# Antibody Fv variants against the RNA-binding protein KhpA

Target, KhpA from Actinomycetota: MSEDENISHAEELLVYLITQIVDDKDSVEIEIEESDTKLSMVARVANDDMGRVIGKRGRVANSIRDLVRAAAHKDGIEVEVDFDG

Starting Fv: VH: QVQLVESGGGVVRPGRSLRLSCAASGFTFSRYSMNWVRQAPGKGLEWVAYIKRDGSDKYYRDSVKGRFTISRDDSKNTLYLQMNSLRTEDTAVYYCARLGKELGGNIIRYNGLDVWGLGTTVTVSS VL: DIVMTQSPLSLSVTPGEPASISCRSSQSLVSNRGFNYLDWYLQKPGHSPQLLIYLASNRASGVPDRFSGSGSGTEYTLKISRVEAEDVGVYYCMQNVRDSPTFGQGTKLEIK

Predicted complex (target, then binder):
Amino acid sequence: MSEDENISHAEELLVYLITQIVDDKDSVEIEIEESDTKLSMVARVANDDMGRVIGKRGRVANSIRDLVRAAAHKDGIEVEVDFDG
Amino acid sequence: QVQLVESGGGVVRPGRSLRLSCAASGFTFSRYSMNWVRQAPGKGLEWVAYIKRDGSDKYYRDSVKGRFTISRDDSKNTLYLQMNSLRTEDTAVYYCARLGKELGGNIIRYNGLDVWGLGTTVTVSS
Amino acid sequence: DIVMTQSPLSLSVTPGEPASISCRSSQSLVSNRGFNYLDWYLQKPGHSPQLLIYLASNRASGVPDRFSGSGSGTEYTLKISRVEAEDVGVYYCMQNVRDSPTFGQGTKLEIK
């Protein structure tokens, strides 16, 4: 449990961005799987929030992906971010 | 109530094929990465294959690459292992195992094989 | 191809006494984010394996607090503070820091 301080910048940023966008913060879940080569992250939000997170033509989701990838680069980690509703 | 039940084991000759199934219940199957682990008679545990929760990544131990295929059907809550070109060294009890979740705040992290099935026996002999 | 080496391979313990099992890896099990990807499993006679410890030191749900894990890098230890009859079985360490998880050869624990 003392290892919680090892949360990557990418994980922190994704949680922050999504919780600032949604109405229902308590329904936000970020599922994470780590491998040798990448960090796979899947974001789940309440159905009524999914439109806000994706945005028109996916613009919000793509901006989130870009920012999270930039943060992951600081840690030397490749990331994949998906949104699941 | 969380449960994994394997089936499809049997006795076959070398060169033949078997398909193992693992029926999942009591949890949201599509949210978990899954593994096959085997144990030869009187021997230790040996990891066989992995499939990511969305099916996008699959990994195999070297000795089964090209012969075994892991797959999943989330609509049926079922994990599969297709075993082709079976060899006597593939004789084992085969377990399916769930890659567990560590929950903290908004983050769910997968680690540890936290649920195991009962196993199904595969015997490859002449 | 990380080799996991357990010691001892068998262990005979008087009930109520402590036990200690070591696991050594041929490479570091520390991820880029500082987690030690080392698990411990118990396989009781006639049963499927069960998870005891994950990420080197965390007890799985339902595992008694007499079990504890420690270690980092390439050296890991499972301790049982007071062995009970139900603890009989084979203990395995497993690394999962690389794509191909590997197990130690197992440590058989018996009651004297």
């Amino acid at each position: 449990m003392s290892e919680d301080e090892n949360i990557s910048h990418a994980e922190e940023l994704l949680v922050y961005l999504i919780t600032q966008i949604v109405d229902d913060k308590d329904s936000v879940e970020i599922e994470i799987e780590e491998s040798d080569t990448k960090l796979s992250m899947v974001a789940r939000v309440a159905n009524d929030d999914m439109g806000r997170v994706i945005g028109k033509r996916g613009r919000v989701a793509n901006s989130i992906r870009d920012l999270v990838r930039a943060a992951a680069h600081k840690d030397g980690i490749e990331v994949e971010v998906d949104f699941d509703g | 109530q969380v449960q994994l039940v394997e089936s499809g084991g049997g006795v076959v000759r070398p060169g033949r094929s078997l398909r193992l199934s693992c029926a999942a219940s009591g949890f949201t199957f599509s949210r978990y990465s899954m593994n096959w682990v085997r144990q030869a008679p009187g021997k230790g545990l040996e990891w066989v294959a992995y499939i990511k929760r969305d099916g996008s990544d699959k990994y195999y131990r070297d000795s089964v690459k090209g012969r075994f295929t892991i797959s999943r059907d989330d609509s049926k809550n079922t994990l599969y292992l297709q075993m082709n070109s079976l060899r006597t060294e593939d004789t084992a009890v085969y377990y399916c195992a769930r890659l567990g979740k560590e929950l903290g705040g908004n983050i769910i992290r997968y680690n540890g094989l936290d649920v195991w099935g009962l196993g199904t026996t595969v015997t490859v002999s002449s | 191809d990380i080799v996991m080496t357990q010691s001892p391979l068998s262990l005979s313990v008087t009930p109520g006494e402590p036990a200690s099992i070591s696991c050594r890896s041929s490479q570091s099990l520390v991820s880029n984010r500082g987690f030690n990807y080392l698990d411990w499993y118990l396989q009781k006679p006639g049963h499927s394996p069960q998870l005891l410890i994950y990420l080197a030191s965390n007890r799985a749900s339902g595992v008694p607090d007499r079990f504890s894990g420690s270690g980092s890098g390439t050296e890991y230890t499972l301790k049982i503070s007071r062995v009970e009859a139900e603890d009989v079985g084979v203990y395995y360490c497993m690394q999962n820091v690389r794509d191909s998880p590997t197990f130690g050869q197992g440590t058989k624990l018996e009651i004297k």

The site centers on an acidic target strand, Glu29 to Ser35, and a helix bearing Glu11 and Val15. The binder's CDR-H3 pairs with the backbone of that strand at Ile30 and Ile32. CDR-H1 and CDR-H2 gather around Glu33, while CDR-L1 reaches Glu11 and Glu34.

Binder residues carry H: or L: for the heavy or light chain, and target residues have no prefix. Numbering is sequential along each chain and follows no antibody scheme. All structures and effects on binding are a model's predictions, presumably reasonable but never measured.

## Trial 1

The substitutions are H:Asn106 to Ala, L:Arg33 to His and L:Phe35 to Arg. H:Asn106 touches Val15 and hydrogen-bonds to the backbone of Val28 and Ile30. L:Arg33 forms salt bridges with Glu11 and Glu34, and L:Phe35 rests against Asn6.

The variant ranks lower than the start. The model cannot place it reliably, so its contacts are unknown, though losing the arginine's charge and the asparagine's amide may contribute.

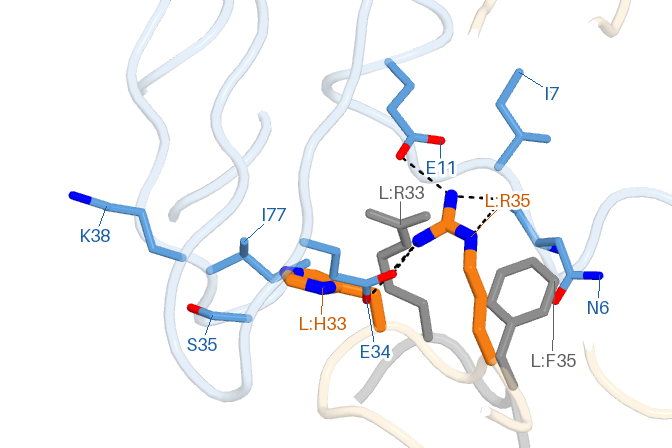
L:Arg33 to His and L:Phe35 to Arg near Asn6, Glu11 and Glu34, with old side chains gray, new ones orange and target residues blue. Only one of the repeated predictions is pictured each time, with dashes for its possible hydrogen bonds; the text counts only contacts that most of the models share.

## Trial 2

This trial changes H:Lys52 to His, H:Arg109 to Ala and H:Tyr110 to His. The lysine bonds to Ser40 and Glu80, and the arginine pairs with Glu11. The tyrosine lies against Glu33, hydrogen-bonding to Glu31 and, through its backbone, Ile32.

Computed binding goes down, and no dependable pose emerges. Removing positive charges from an interface so rich in glutamate is a plausible cause.

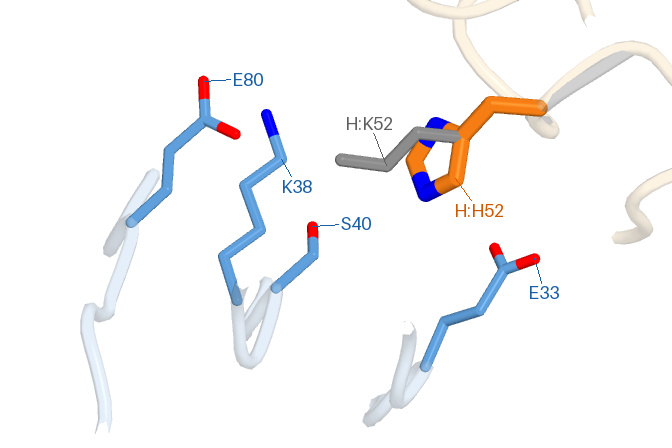
H:Lys52 to His, overlaid on the earlier design's pose, near Glu33, Lys38, Ser40 and Glu80.

## Trial 3

H:Arg53 to Trp comes with H:Leu103 to Lys and H:Tyr110 to Pro. The arginine forms a salt bridge with Glu33, the leucine has no lasting contact, and the tyrosine spans Glu31 to Glu33.

The variant is predicted to bind much more tightly and becomes the current lead. H:Trp53 settles against Val42, H:Lys103 pairs with Glu29, and H:Ile107 gains contact with Ile30. H:Pro110 only grazes the strand, and H:Tyr50 loses its packing against Glu33. The new nonpolar contacts and salt bridge may outweigh the losses, but no single substitution can take the credit.

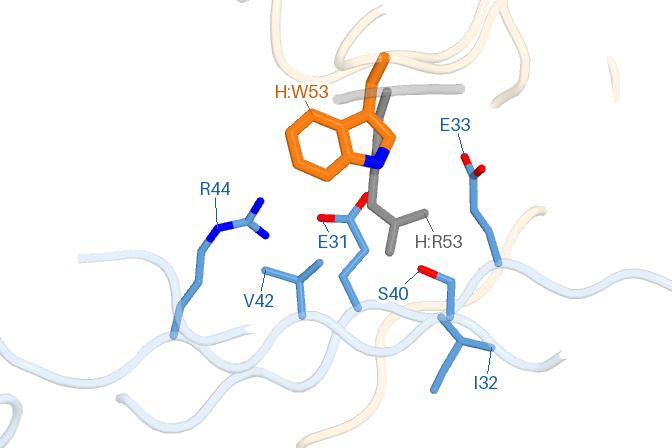
H:Arg53 to Trp among Glu31, Glu33, Val42 and Arg44.

## Trial 4

The only substitution is H:Lys101 to Pro. The lysine lies along Glu31 and forms a salt bridge with it.

Computed binding goes down sharply, leaving the pose uncertain. Proline removes the charge and restricts the backbone, so it could both cost the salt bridge and distort CDR-H3.

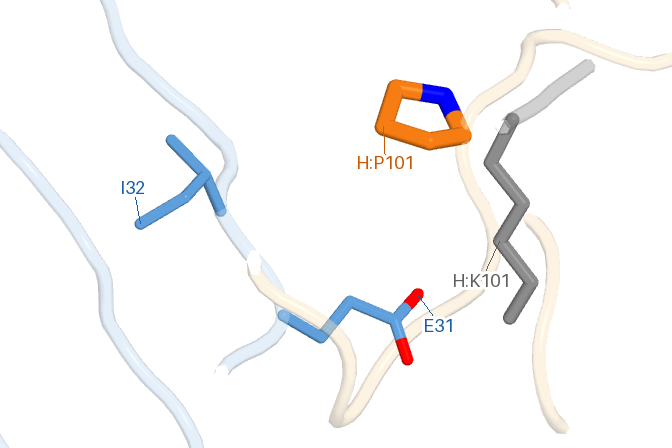
H:Lys101 to Pro, overlaid on the earlier design's pose, beside Glu31 and Ile32.

## Trial 5

The changes are H:Arg31 to Lys, H:Ser33 to Lys and H:Tyr50 to Leu. H:Arg31 touches the like-charged Arg44, while the serine and tyrosine hydrogen-bond to Glu33.

The ranking is about the same, and the current lead stays. H:Lys31 and H:Leu50 make no persistent contact, but H:Lys33 and H:Lys52 now form salt bridges with Glu33, the latter giving up Ser40. Gains and losses appear to cancel.

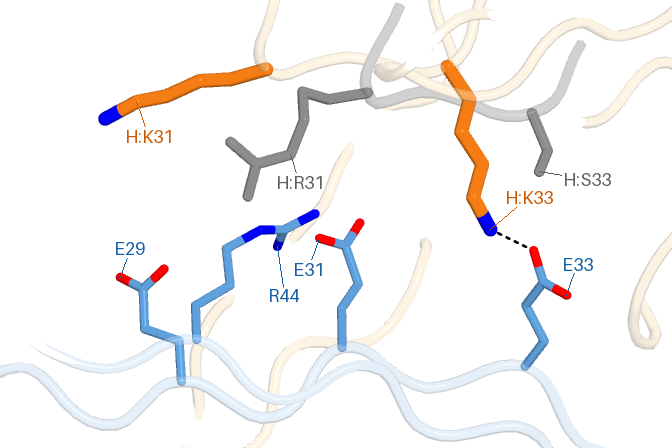
H:Arg31 to Lys and H:Ser33 to Lys, with Glu29, Glu31, Glu33 and Arg44.

## Trial 6

CDR-H3 receives H:Lys103 to Asn, H:Asn106 to Met and H:Ile107 to Trp. The lysine pairs with Glu29, the asparagine engages Val15, Val28 and Ile30, and the isoleucine touches Val15 and Ile30.

The combination is computed to be unfavorable. H:Trp107 spreads farther, reaching Ile7, Glu11 and Ile32, but the Glu29 salt bridge and the hydrogen bond to the Val28 backbone disappear. Broader packing apparently does not repay those polar losses.

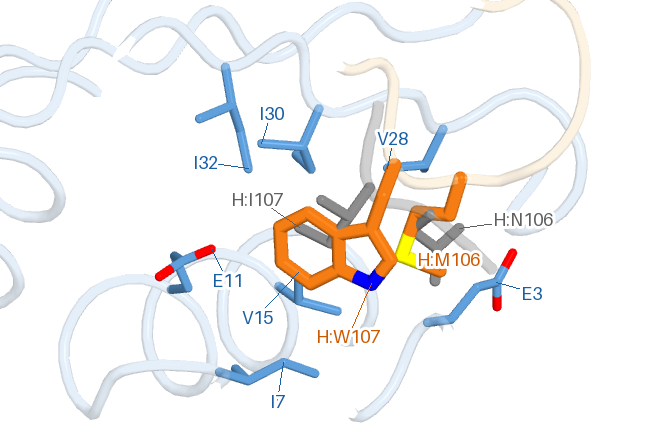
H:Ile107 to Trp and H:Asn106 to Met near Ile7, Val15, Val28 and Ile30.

## Trial 7

This trial combines H:Arg31 to Asp, H:Pro110 to Met and L:Arg98 to Gly. H:Arg31 leans on Arg44, the proline skims Ile32 and Glu33, and L:Arg98 has no regular partner.

The variant is predicted to bind more weakly. H:Met110 meets Glu31 and Glu33, H:Asp31 holds no contact, and L:Gly98 brushes Asp36. The contacts offer no clear cause, though a more negative binder may suit this acidic site less well.

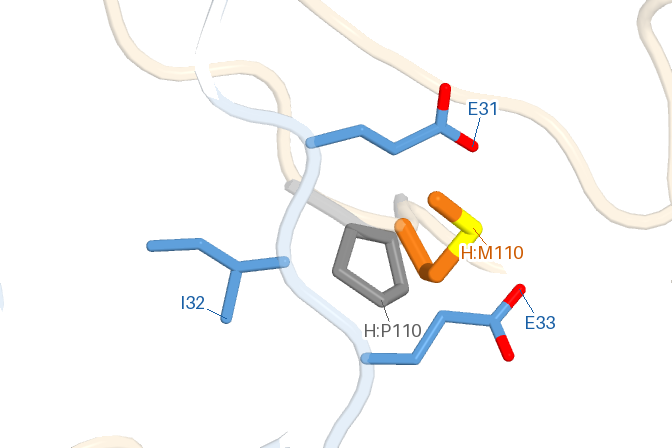
H:Pro110 to Met beside Glu31, Ile32 and Glu33.

## Trial 8

L:Phe35 to Leu replaces a ring that, in the current lead, only just reaches Glu34.

Computed binding is essentially unchanged, and phenylalanine stays. The leucine sits against Asn6, suggesting that this peripheral position does not need an aromatic ring.

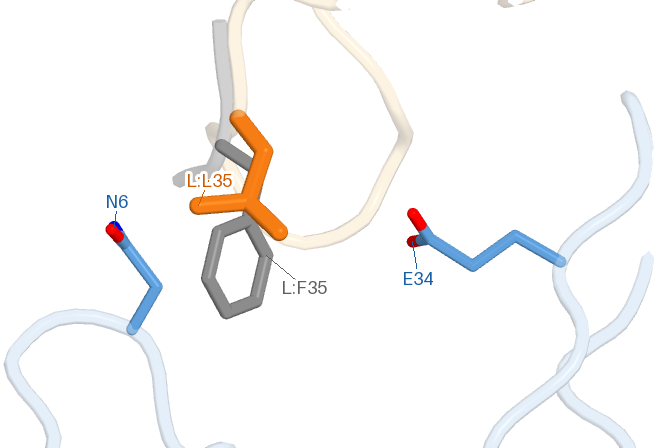
L:Phe35 to Leu with Asn6 and Glu34.

## Trial 9

The substitutions are H:Lys101 to Thr, H:Asn106 to Asp and H:Arg109 to Phe. The old side chains bond to Glu31, the Val28 backbone and Glu11, respectively.

This variant ranks far lower. All those bonds vanish, although H:Asp106 keeps its backbone pairing with Ile30, H:Phe109 touches Ile32, and H:Arg31 picks up Glu29. Losing positive charges while adding a negative one probably drives the decline, consistent with trial 4.

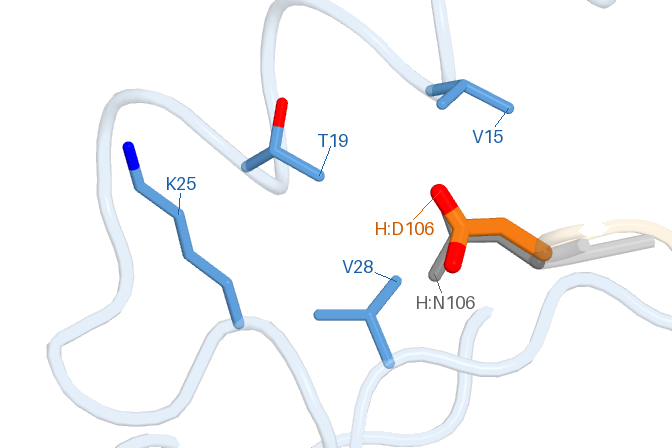
H:Asn106 to Asp near Val15, Thr19, Lys25 and Val28.

## Trial 10

H:Tyr59 to Phe and H:Gly104 to Thr accompany L:Asn32 to Arg. Only the asparagine engages the target consistently, touching Ile77 and hydrogen-bonding to the Asp36 backbone.

Computed binding goes up, making this the current lead. L:Arg32 keeps Ile77 but loses the hydrogen bond, and neither heavy-chain position gains a partner. The contacts do not explain the gain; added positive charge or altered loop shape might.

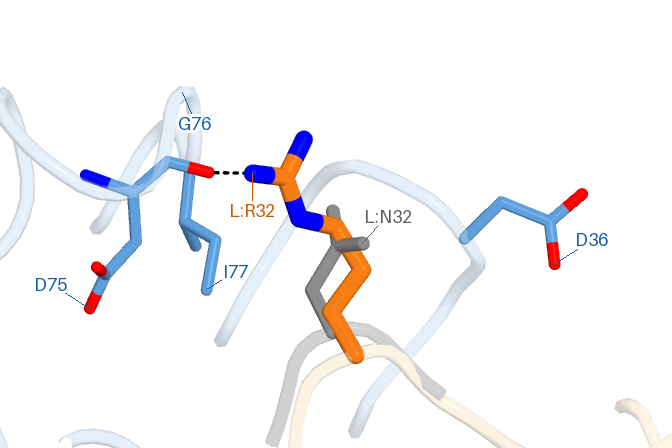
L:Asn32 to Arg near Asp36, Asp75, Gly76 and Ile77.

## Trial 11

L:Arg98 to Gly now appears alone, removing a side chain with no stable hold on the target.

The ranking hardly moves, so arginine is retained. The glycine lightly meets Asp36, and neighboring L:Asp99 gains contacts with Ser35 and Asp36. This suggests that the heavy-chain substitutions account for the decline in trial 7, although the lead has since changed.

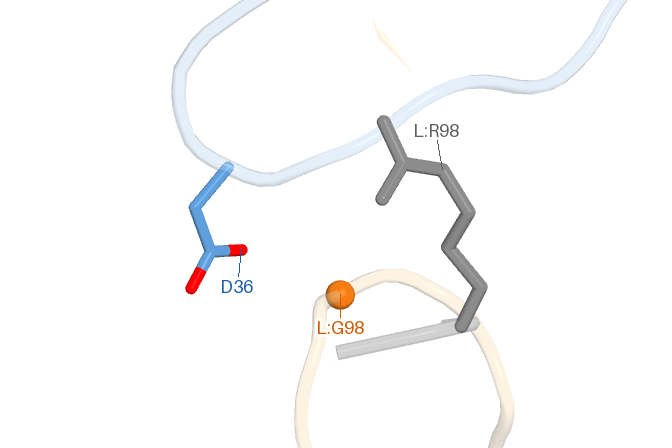
L:Arg98 to Gly beside Asp36, with the old binder overlaid on the new pose.

## Trial 12

L:Asn96 to Ser alters a CDR-L3 residue without sustained target contact.

The substitution is computed to be favorable and joins the current lead. Serine also stays clear of the target, but L:Asp99 now touches Ser35 and makes a backbone hydrogen bond to Asp36, while H:Lys52 nears the like-charged Lys38. An indirect effect on loop shape is possible. Similar L:Asp99 contacts bring no gain in trial 11, however, so they are not a sufficient explanation.

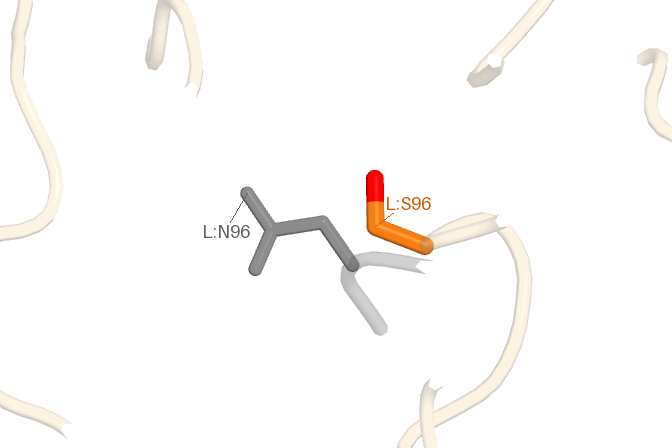
L:Asn96 to Ser, with no target residue close enough to draw.

## Trial 13

The substitution is L:Ser31 to Asp, at a position in marginal contact with Glu34.

Predicted binding holds about level, and serine stays. The aspartate lies near the like-charged Glu34 without evident cost, perhaps because nearby L:Arg33 offsets the repulsion.

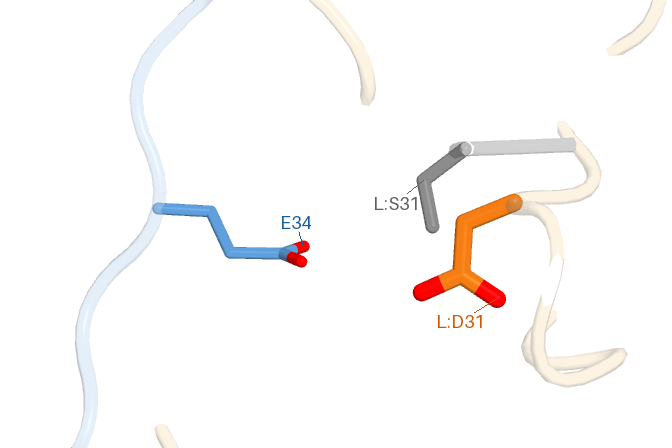
L:Ser31 to Asp beside Glu34.

## Trial 14

H:Ile107 to Tyr changes the side chain nestled against Val15, Ile30 and Ile32.

The variant ranks alongside the current lead and is not carried forward. Tyrosine keeps Val15 and Ile32, trading Ile30 for Ile7 and Glu11. The patch seems to accept a ring without rewarding it, which points toward the polar losses as the problem in trial 6.

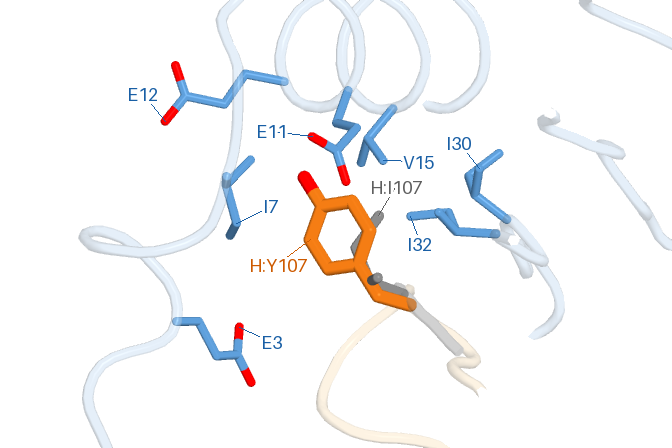
H:Ile107 to Tyr among Ile7, Glu11, Val15, Ile30 and Ile32.

## Trial 15

This trial joins H:Lys101 to Pro, L:Arg33 to Tyr and L:Asp99 to Gln. The lysine pairs with Glu31, the arginine with Glu11 and Glu34, and the aspartate contacts Ser35 and Asp36.

The variant is predicted to bind far more weakly. H:Pro101 and L:Gln99 disengage, while L:Tyr33 touches Glu34, Leu39 and Ile77 but cannot form salt bridges. New bridges from H:Lys52 to Glu33 and H:Arg109 to Glu34 do not compensate. Given trial 4, the proline alone could explain the drop.

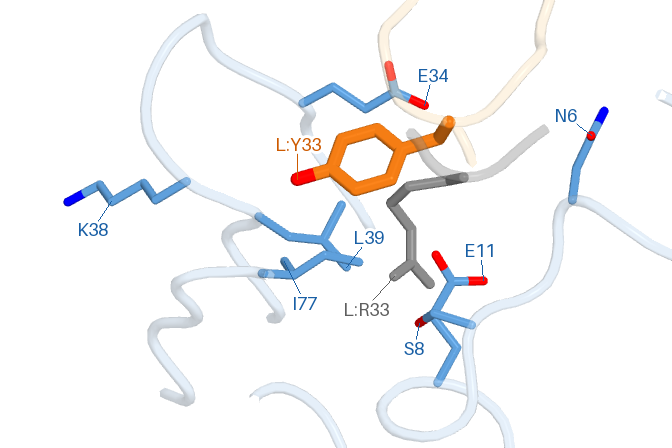
L:Arg33 to Tyr near Glu11, Glu34, Leu39 and Ile77.

## Trial 16

The changes are H:Arg31 to Asp, H:Lys103 to Ser and L:Phe35 to Trp. The arginine adjoins Arg44, the lysine pairs with Glu29, and the phenylalanine grazes Asn6.

Computed binding goes down. L:Trp35 reaches Ile32 and H:Asp31 skims Glu31, but the Glu29 salt bridge is gone. H:Arg109 also loses Glu11, and H:Ile107 leaves Val15. Reduced positive charge is again a likely contributor.

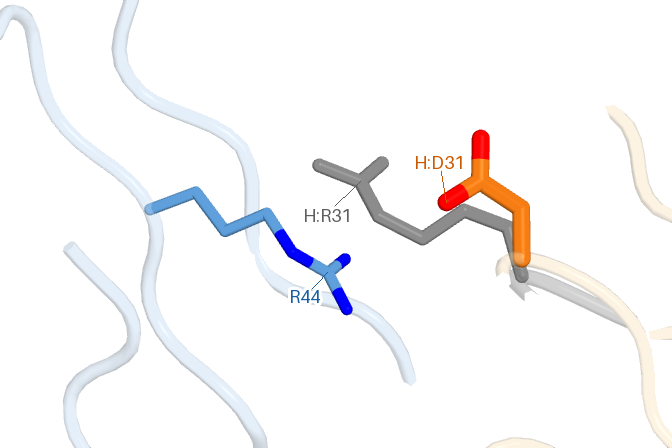
H:Arg31 to Asp beside Arg44.

## The resulting design and what the target favors

The best design overall comes from trial 12. It ranks far higher than the start, with a confidently predicted interface. It carries H:Arg53 to Trp, H:Tyr59 to Phe, H:Leu103 to Lys, H:Gly104 to Thr, H:Tyr110 to Pro, L:Asn32 to Arg and L:Asn96 to Ser.

Final Fv: VH: QVQLVESGGGVVRPGRSLRLSCAASGFTFSRYSMNWVRQAPGKGLEWVAYIKWDGSDKFYRDSVKGRFTISRDDSKNTLYLQMNSLRTEDTAVYYCARLGKEKTGNIIRPNGLDVWGLGTTVTVSS VL: DIVMTQSPLSLSVTPGEPASISCRSSQSLVSRRGFNYLDWYLQKPGHSPQLLIYLASNRASGVPDRFSGSGSGTEYTLKISRVEAEDVGVYYCMQSVRDSPTFGQGTKLEIK

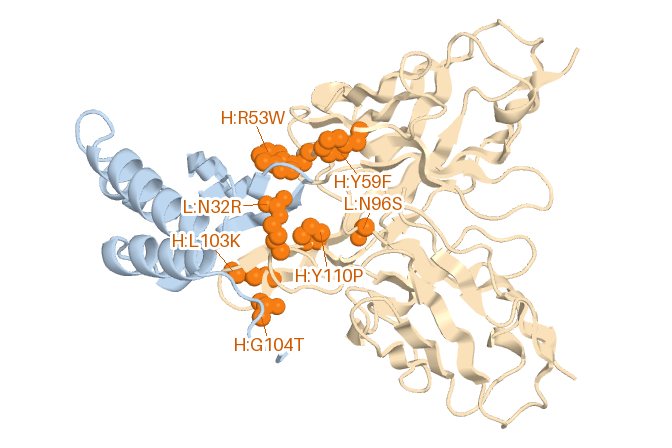
The final complex, with the target pale blue, the binder pale orange and side chains that differ from the start as orange spheres.

The predictions favor a CDR-H3 that pairs with the target backbone at Ile30 and Ile32 through H:Asn106 and H:Ile108, surrounded by positive side chains that meet the glutamates. The evidence is strongest for H:Lys101 at Glu31. H:Lys103 at Glu29, H:Arg109 at Glu11 and L:Arg33 at Glu11 and Glu34 fit the pattern, though each changes only alongside other substitutions.

The favored interface also has an amide at H:106 for the backbone of Lys25 and Val28, hydroxyls at H:33 and H:50 for Glu33, and an acid at H:57 for Lys38. Nonpolar contact comes from tryptophan at H:53 against Val42 and isoleucine or tyrosine at H:107 against Val15 and Ile32. L:31, L:35 and L:98 tolerate the single substitutions tried.

The predictions disfavor proline at H:101, combinations that put aspartate at H:31 or H:106, and giving up the CDR-H3 salt bridges in exchange for bulkier packing.